# Reshaping a nanobody against a Chloroflexota antibiotic biosynthesis monooxygenase

The surface this nanobody covers on its target, an antibiotic biosynthesis monooxygenase from Chloroflexota, is mostly helical, with a short loop and two strand residues completing the site. It mixes hydrophobic side chains with polar and charged ones. All structures and outcomes here come from computation, and none has been tested experimentally.

Target sequence: MPAYGCYVKFTTQPGQRDALVEHLLSAAAFIEKAAGCELYIINTSPTEPESVWVTEVWRSQEEHDASLTIEGAQAAIKQVLPLLAGSPEKIDVLPVGGKGLSLA

Starting nanobody: QVQLQESGGGLVQAGGSLRLSCTVSGRSLGPYVLGWFRQAAGKGREFVAAMRWATSDTYHTDSVKGRFTISKDSAKNTMYLQMNSLKPEDTAVYYCAHEKSIAQMVLNRPKNNWGQGTQVTVSS

This is the structural model for those sequences.
């Protein structure tokens, strides 16, 4: 199975970036233990004060998709949605190699 | 196989109201989240609001705060979006969709299981 990766951009209402980061870090504690999670990093932007990016690598897309059905992930999205200025943006990628990958 | 049919769009002046309907056939809705998305010309589809069918719990972004209300009629297998205080920036094609999880609905690419959409045009 090919590895799966994505970049997710959240854009918040003014003043809500740090609250979003706290919710995402809390969710990350559950997500990083999910089967197939290889990398899950929450990033702020040096130039866009309301933007938060998540960098993800998963062993497979199927395992990533399954992680979105767990109760902790759904609870986190419920808390996150009111902070957002619009829909999250997502770019899907297929990791092919590089430092930091532990592919089975 | 689930079929979705949107209706209720139209032309309205700023400040006006419309109610959109999404009628669902072909499946029991109990385990599902139903949601509304919209797509303005030249833009991608964006999430508007959703409801977990079994509990009627709702989910929304701040962009429609206080103006849009999502509801259902279980006997008719129909979800509604009541849109009040409409603005020109609400002009879009509105689509309904279903997923088993709010996280999948908001974060995943939508699967190709949408209705045909209904046009809402808000004139100034």
């Amino acid at each position: 199975m090919p590895a799966y990766g994505c970049y997710v951009k959240f854009t918040t209402q003014p003043g809500q970036r740090d609250a979003l980061v706290e919710h995402l870090l809390s969710a990350a504690a559950f997500i990083e233990k999910a089967a197939g999670c290889e990398l899950y990093i929450i990033n702020t932007s040096p130039t866009e004060p309301e933007s938060v990016w998540v960098t993800e690598v998963w062993r497979s897309q199927e395992e990533h998709d399954a992680s979105l059905t767990i109760e902790g992930a759904q609870a986190a999205i419920k808390q996150v949605l009111p902070l957002l200025a619009g829909s999250p943006e997502k770019i899907d990628v297929l990791p092919v190699g590089g430092k930091g990958l532990s592919l089975a | 196989q689930v079929q979705l049919q949107e209706s209720g769009g139209g032309l309205v002046q700023a400040g006006g109201s419309l109610r959109l309907s999404c009628t669902v056939s072909g499946r029991s809705l109990g385990p599902y989240v139903l949601g509304w998305f919209r797509q303005a010309a030249g833009k991608g589809r964006e999430f508007v609001a959703a409801m977990r069918w079994a509990t009627s719990d709702t989910y929304h972004t701040d962009s429609v705060k206080g103006r849009f209300t999502i509801s259902k009629d279980s006997a008719k297998n129909t979800m509604y979006l009541q849109m009040n205080s409409l603005k020109p920036e609400d002009t879009a094609v509105y689509y309904c969709a279903h997923e088993k999880s709010i996280a999948q609905m908001v974060l995943n690419r939508p699967k190709n299981n949408w209705g045909q959409g209904t046009q809402v045009t808000v004139s100034s």

Residues are numbered sequentially along each chain, without an antibody numbering scheme. The binder's CDR3 initially lies across target Leu68, Gln74 and Ile77 and reaches Phe10 and Pro88, while its CDR2 meets target Gln74, Lys78 and Leu81. Each step makes one or more replacements in the binder and is compared with the current lead, at first the starting design.

## Step 1: Ser101Ala + Ile102Phe + Leu107Ala

Relative to the current lead, Ser101Ala + Ile102Phe + Leu107Ala greatly weakens the predicted association. In the lead's CDR3, Ser101 hydrogen-bonds to the backbone of target Leu68, Ile102 rests against target Gln74 and Ile77, and Leu107 against target Phe10, Ile77 and Pro88. The variant has no reliable pose. Losing a hydroxyl, adding a ring and shortening a hydrophobic side chain could each contribute.

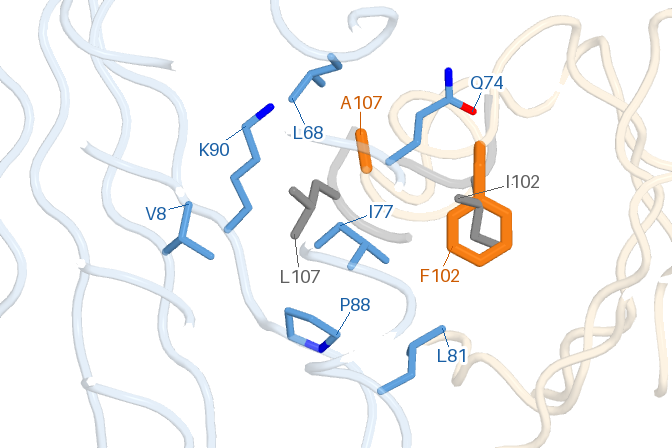
Ile102Phe and Leu107Ala overlaid on the earlier pose near target Gln74, Ile77 and Pro88, with old side chains gray, new ones orange and target residues blue. These views use one predicted model apiece and draw its polar contacts as dashes; the description keeps to bonds found in a majority of the models.

## Step 2: Arg52Pro

As a variant of the current lead, Arg52Pro is predicted to be about equally effective. Arg52 in CDR2 hydrogen-bonds to target Gln74, whereas proline makes no lasting contact. Binder Asp62 gains a hydrogen bond to target Gln13. The arginine's bond seems dispensable, and the lead stays as it is.

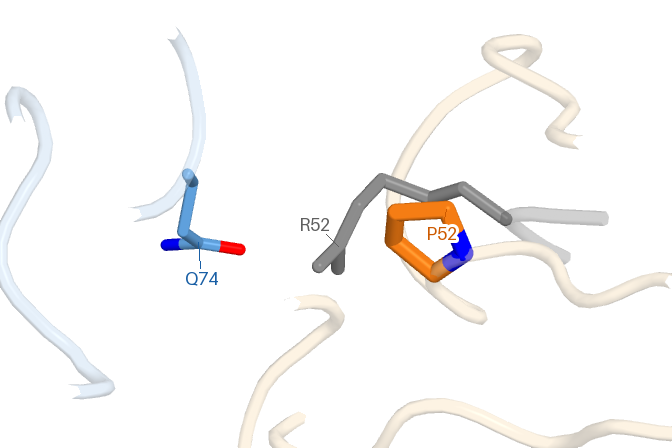
Arg52Pro beside target Gln74.

## Step 3: Tyr59Trp

In this model, Tyr59Trp appears to leave the binder worse at binding. Tyr59 in CDR2 lies against target Lys78 and Leu81; with tryptophan, the complex cannot be placed with confidence. The larger ring system may fit this shelf poorly.

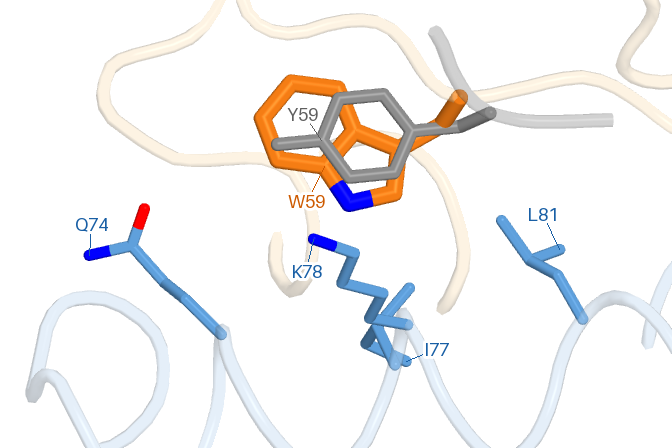
Tyr59Trp with target Gln74, Ile77, Lys78 and Leu81.

## Step 4: Arg52Asp

Predicted affinity following Arg52Asp increases greatly, and this becomes the current lead. The hydrogen bond to target Gln74 goes, aspartate finds no steady partner, and binder Val106 loses touch with target Ile77, so the contacts do not explain the gain. Proline also removed the positive charge, without benefit. Perhaps a negative charge suits a loop facing target Lys78.

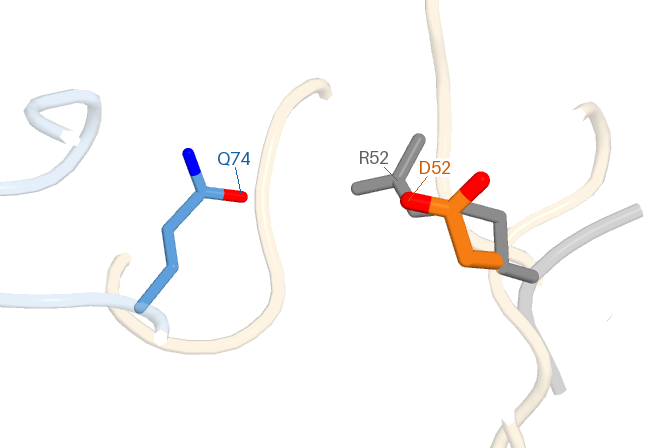
Arg52Asp beside target Gln74.

## Step 5: Ala103Thr + Gln104Leu + Lys111Asp

The Ala103Thr + Gln104Leu + Lys111Asp variant is predicted to bind far worse. In the lead's CDR3, Ala103 sits against target Leu68 and Ala73, Gln104 touches Leu68, and Lys111 forms a salt bridge with target Asp65. No dependable pose emerges. Threonine may crowd the helix and aspartate may repel Asp65, but their effects cannot be separated.

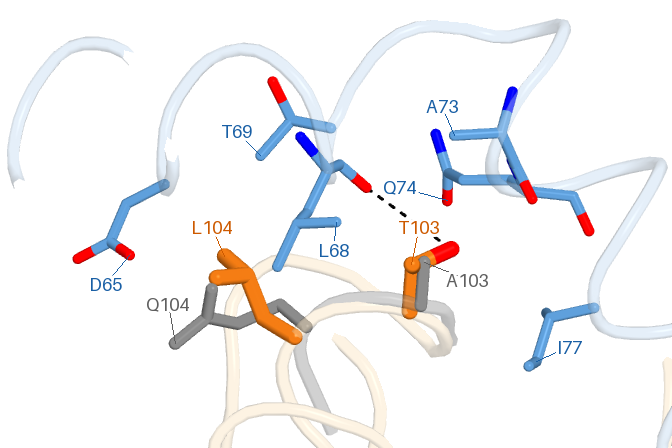
Ala103Thr and Gln104Leu near target Asp65, Leu68 and Ala73.

## Step 6: Ser101Met

Against the current lead, Ser101Met sharply weakens the modelled association. Serine hydrogen-bonds to the backbone of target Leu68 and touches Thr69 and Gln74; methionine holds none of these contacts. The binder shifts, bringing its Val33 and Glu99 against target Ile77 but breaking the backbone hydrogen bond from its framework Phe47 to target Ser87. The small hydroxyl side chain probably helps set the loop's position.

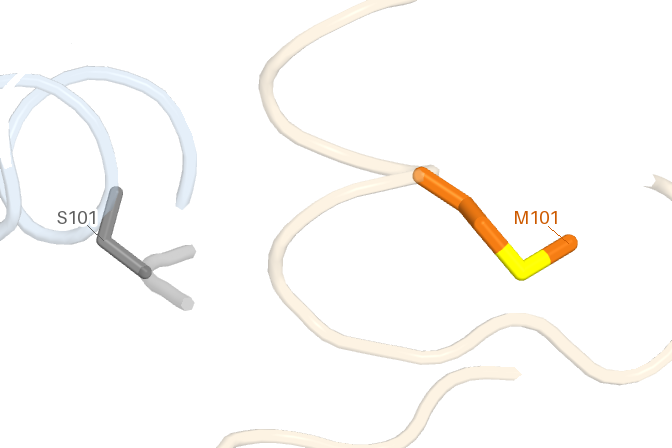
Ser101Met, with the old binder superimposed on the new pose.

## Step 7: Ile102Val

Ile102Val is predicted to be a stronger binder and becomes the current lead. Isoleucine touches target Gln74, Ile77 and Leu81. Valine keeps only the Ile77 packing, but its backbone and that of binder Ala103 now hydrogen-bond to target Gln74. Removing one carbon may let the main chain settle closer to the helix.

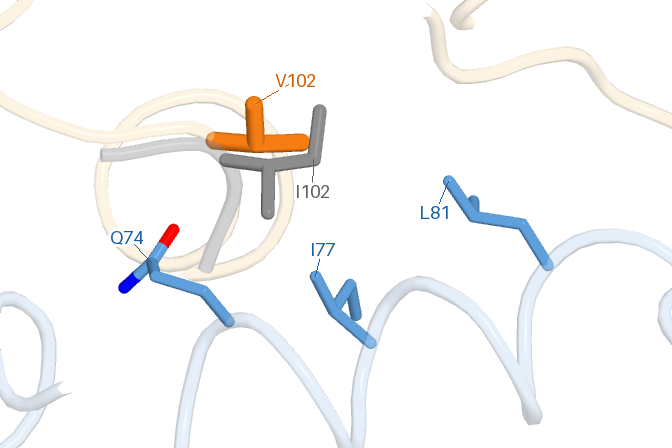
Ile102Val with target Gln74, Ile77 and Leu81.

## Step 8: Val33Ala + Tyr59Phe + Arg109Gln

In the model, Val33Ala + Tyr59Phe + Arg109Gln appears to improve binding, and all three are carried forward. Position 33 in CDR1 has no persistent target contact either way. Phe59 keeps tyrosine's contacts with target Ile77, Lys78 and Leu81 and adds Gln74, while Gln109 in CDR3 gives up arginine's hydrogen bond to the backbone of target Pro88. Elsewhere, binder Asp57 gains a salt bridge to target Lys78 and binder Val102 loses its packing on Ile77. A better-seated CDR2 is plausible, though no single replacement can take the credit.

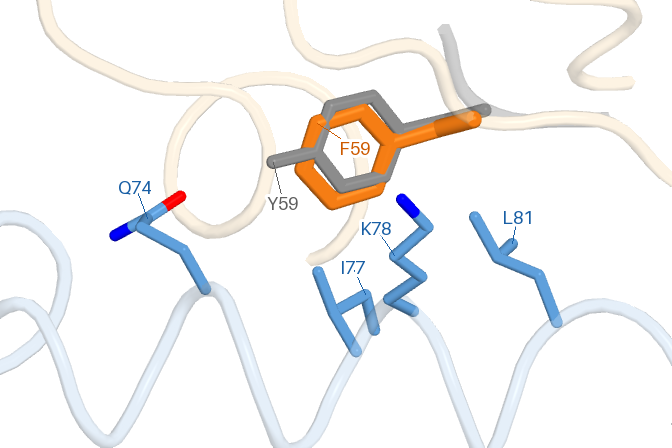
Tyr59Phe with target Gln74, Ile77, Lys78 and Leu81.

## Step 9: Ala103Arg + Leu107Asp + Lys111Ser

After Ala103Arg + Leu107Asp + Lys111Ser, computed affinity falls steeply. In the lead, Ala103 nestles among target Leu68, Ala73 and Ile77, Leu107 among target Phe10, Leu68, Ile77 and Pro88, and Lys111 pairs with target Asp65. The variant has no trustworthy pose. It puts charges into two hydrophobic sites and removes a salt bridge, any of which could be costly.

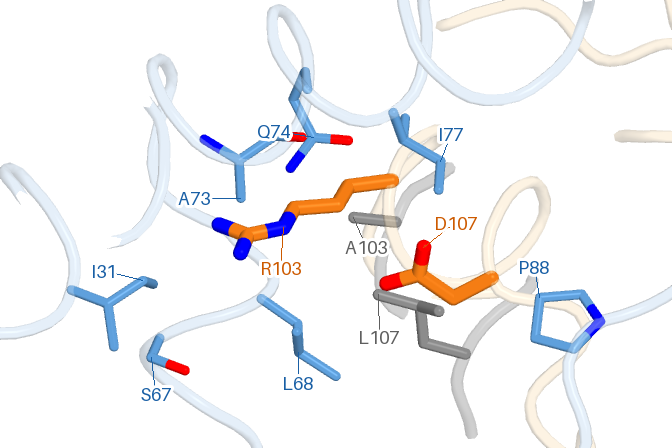
Ala103Arg and Leu107Asp overlaid on the earlier pose near target Leu68, Ala73, Ile77 and Pro88.

## Step 10: Asp57Asn

The Asp57Asn variant is expected to bind worse. In CDR2, asparagine still lies against target Lys78, but a hydrogen bond takes the place of the salt bridge, and binder Phe59 loses contact with target Gln74. Since the two side chains are nearly the same shape, charge is the likely difference.

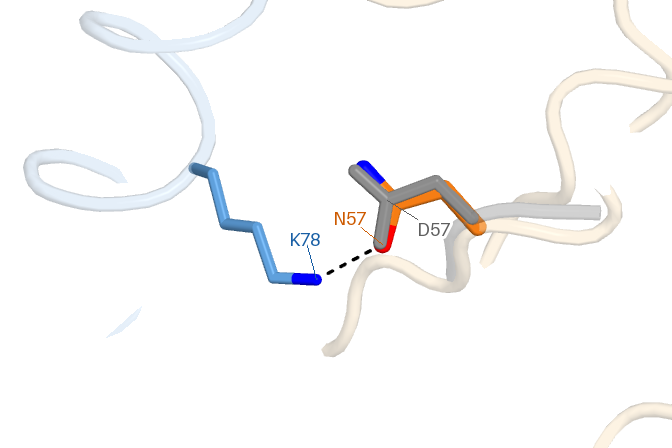
Asp57Asn beside target Lys78.

## Step 11: Asp57Trp

Compared with the current lead, Asp57Trp greatly weakens the predicted association. Aspartate's pairing with target Lys78 is no longer possible, and the pose becomes uncertain. Added bulk probably compounds the loss of charge.

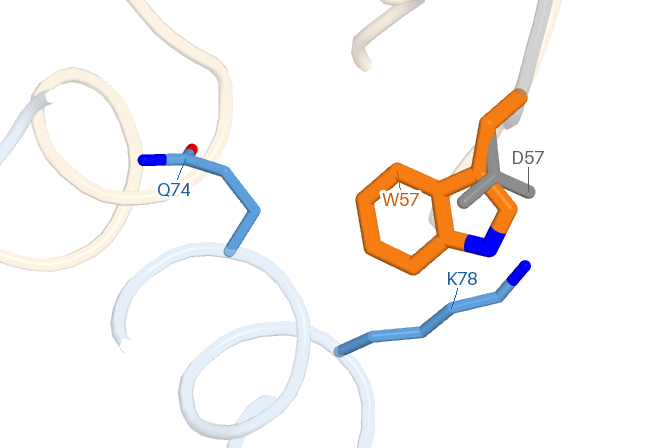
Asp57Trp overlaid on the earlier pose near target Gln74 and Lys78.

## Step 12: Phe59Ser + Lys100Trp + Lys111Arg

Phe59Ser + Lys100Trp + Lys111Arg is modelled as a much weaker binder. In the lead, Phe59 covers target Gln74, Ile77, Lys78 and Leu81, Lys100 in CDR3 touches target Thr69, and Lys111 pairs with target Asp65. The variant yields no convincing pose. Arginine keeps the charge, so the missing ring or the bulky tryptophan seems more suspect, though neither is isolated.

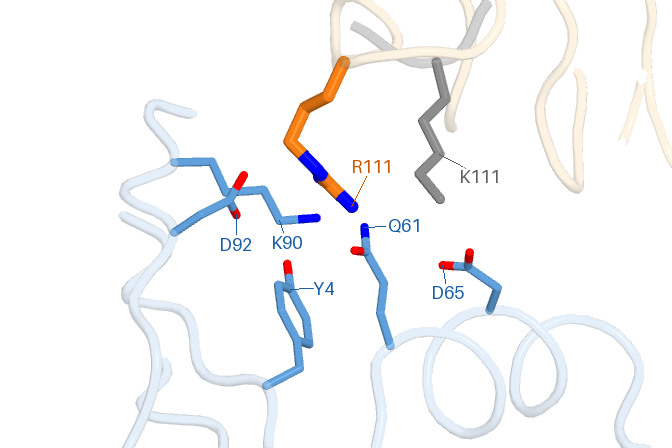
Lys111Arg near target Asp65, Lys90 and Asp92.

## Step 13: Gln104Leu

In this model, Gln104Leu appears to leave binding no better or worse, and it is not kept. Leucine retains the contact with target Leu68 and adds Asp65, while binder Lys100 leaves target Thr69 and binder Asn108 loses its hydrogen bond to Asp65. These changes may cancel. Although the lead has changed since step 5, this points toward the other two replacements as the trouble there.

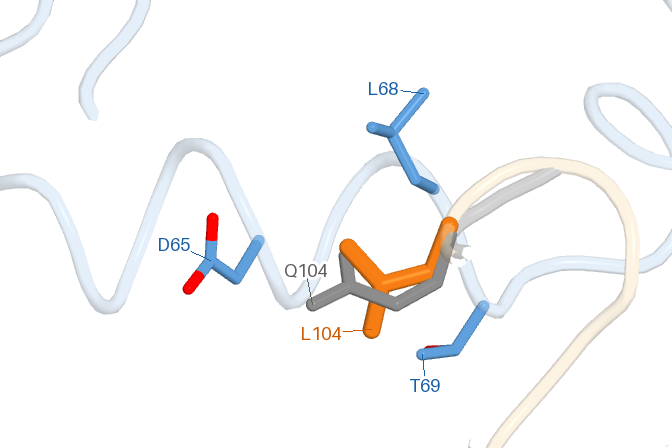
Gln104Leu with target Asp65, Leu68 and Thr69.

## Step 14: Ser56Gly

With the current lead as reference, predicted affinity is roughly maintained following Ser56Gly. Neither residue at this CDR2 position engages the target steadily, which fits the lack of effect. Serine stays.

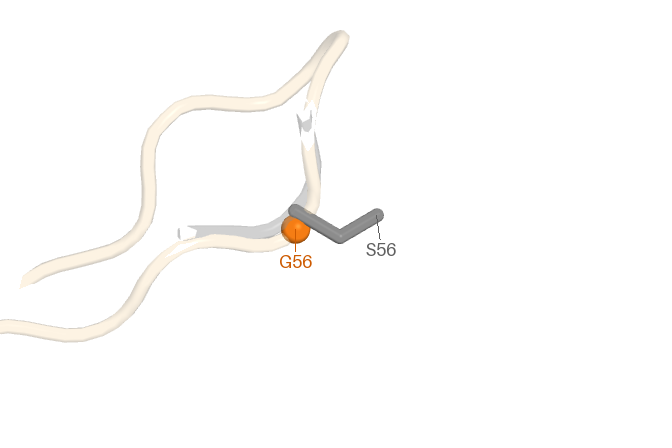
Ser56Gly, with no target residue close enough to be drawn.

## Step 15: Leu107Phe

The Leu107Phe variant is predicted to bind much worse. The ring keeps leucine's contacts with target Phe10, Leu68, Ile77 and Pro88 and also reaches Val80. Binder Gln104 and Lys111 gain polar links to target Asp65 and Asp92, respectively. However, binder Thr58 loses its backbone hydrogen bond to target Lys78, and binder Asp62 and Lys100 come away from target Pro82 and Thr69. The larger side chain may gain local contact at the expense of the overall fit.

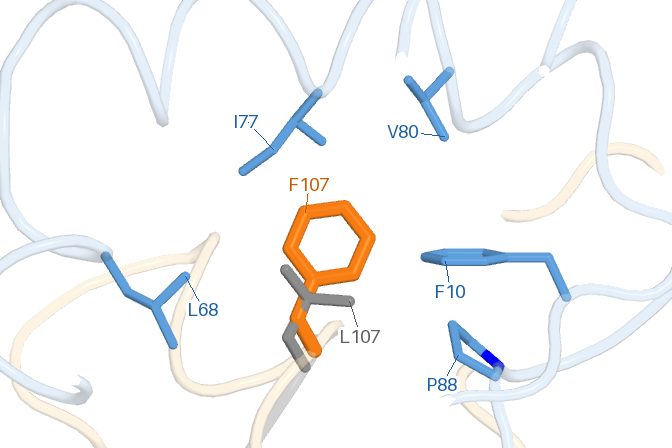
Leu107Phe among target Phe10, Leu68, Ile77, Val80 and Pro88.

## Step 16: Glu99Gln

Relative to the current lead, Glu99Gln weakens the computed association. Neither side chain at this CDR3 position has a stable target contact, so the interface offers no explanation. The charge might help organize the loop.

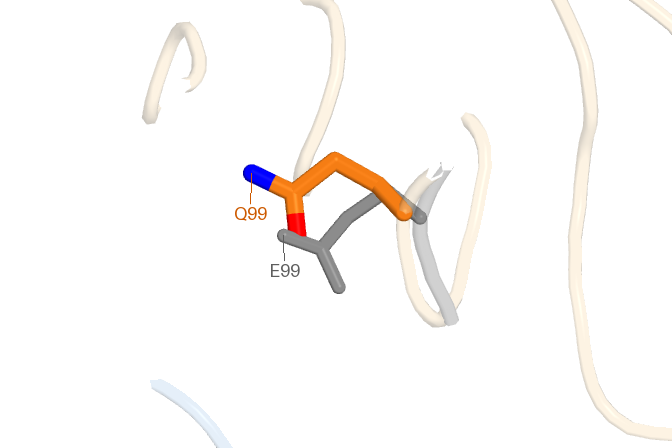
Glu99Gln, with no target residue within drawing range.

## Step 17: Asp57Ser

As a variant of the current lead, Asp57Ser is predicted to be a weaker binder. Serine hydrogen-bonds to target Lys78 but loses both the packing and the salt bridge. As with asparagine, a neutral partner seems an inadequate substitute for the carboxylate.

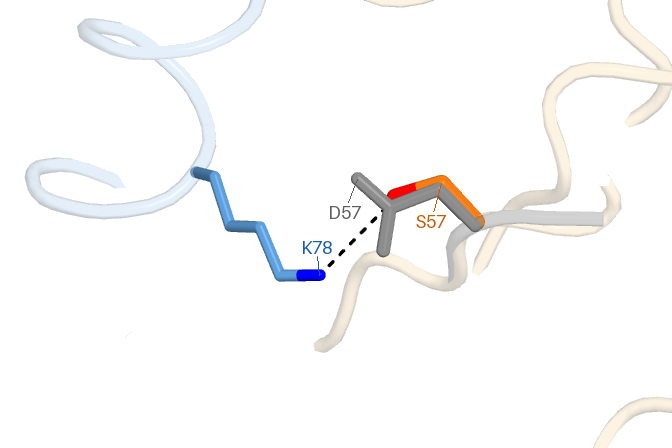
Asp57Ser beside target Lys78.

## Step 18: Pro31Asn

In the model, Pro31Asn appears to make the binder worse at binding. Neither residue at this CDR1 position holds a target contact, yet binder Lys100 loses target Thr69 and binder Lys111 loses its salt bridge to target Asp65. Proline's rigidity may indirectly support CDR3.

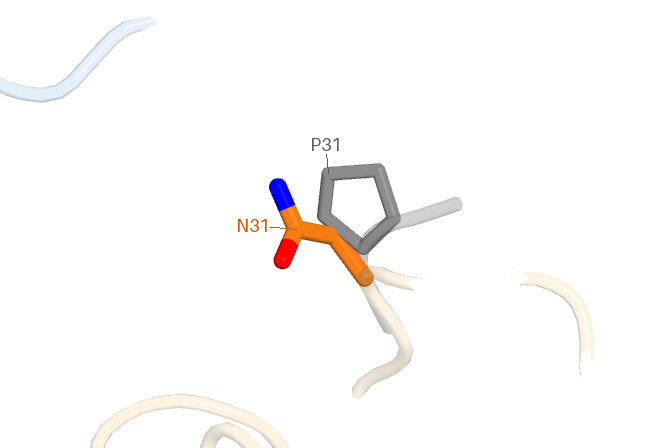
Pro31Asn, with no target residue near enough to be shown.

## The final design

The best design overall is the lead from step 8, carrying Val33Ala + Arg52Asp + Tyr59Phe + Ile102Val + Arg109Gln. It is predicted to bind far better than the start, and its interface is modelled with confidence.

Final nanobody: QVQLQESGGGLVQAGGSLRLSCTVSGRSLGPYALGWFRQAAGKGREFVAAMDWATSDTFHTDSVKGRFTISKDSAKNTMYLQMNSLKPEDTAVYYCAHEKSVAQMVLNQPKNNWGQGTQVTVSS

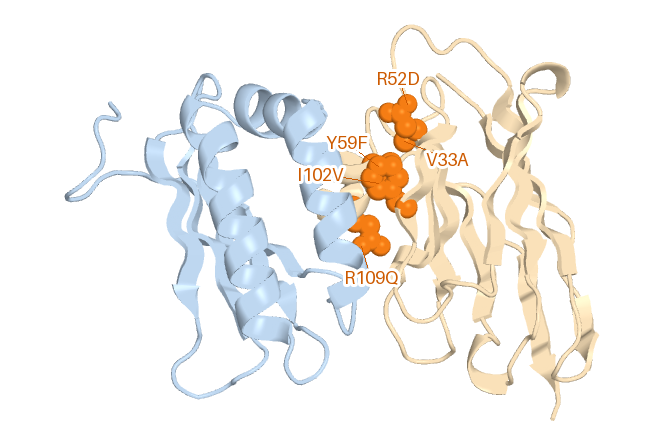
The final complex, with the target pale blue, the binder pale orange and side chains that differ from the start as orange spheres.

## What this target wants from a binder

The predictions favor a closely fitted CDR3 over target Leu68, Ile77 and their hydrophobic neighbors. That means serine at binder position 101 to reach the Leu68 backbone, valine at 102 with the main chain bonded to target Gln74, and leucine at 107 against target Phe10 and Pro88. Binder Ala103 and Lys111, the partner of target Asp65, look worth keeping, although they were only changed in combination. Binder Phe47, Val106 and Asn108 also contribute contacts but were never varied.

In CDR2, the predictions favor aspartate at 57 opposite target Lys78, a single aromatic ring at 59 over target Ile77 and Leu81, and aspartate at 52 despite its lack of steady contact. Binder Pro31 and Glu99 also seem to matter indirectly, while positions 56 and 104 tolerate the replacements tried.

The main things to avoid are neutralizing Asp57 and adding bulk at 57, 59, 101 or 107. On this surface, a larger side chain can touch more of the target and still lower predicted affinity.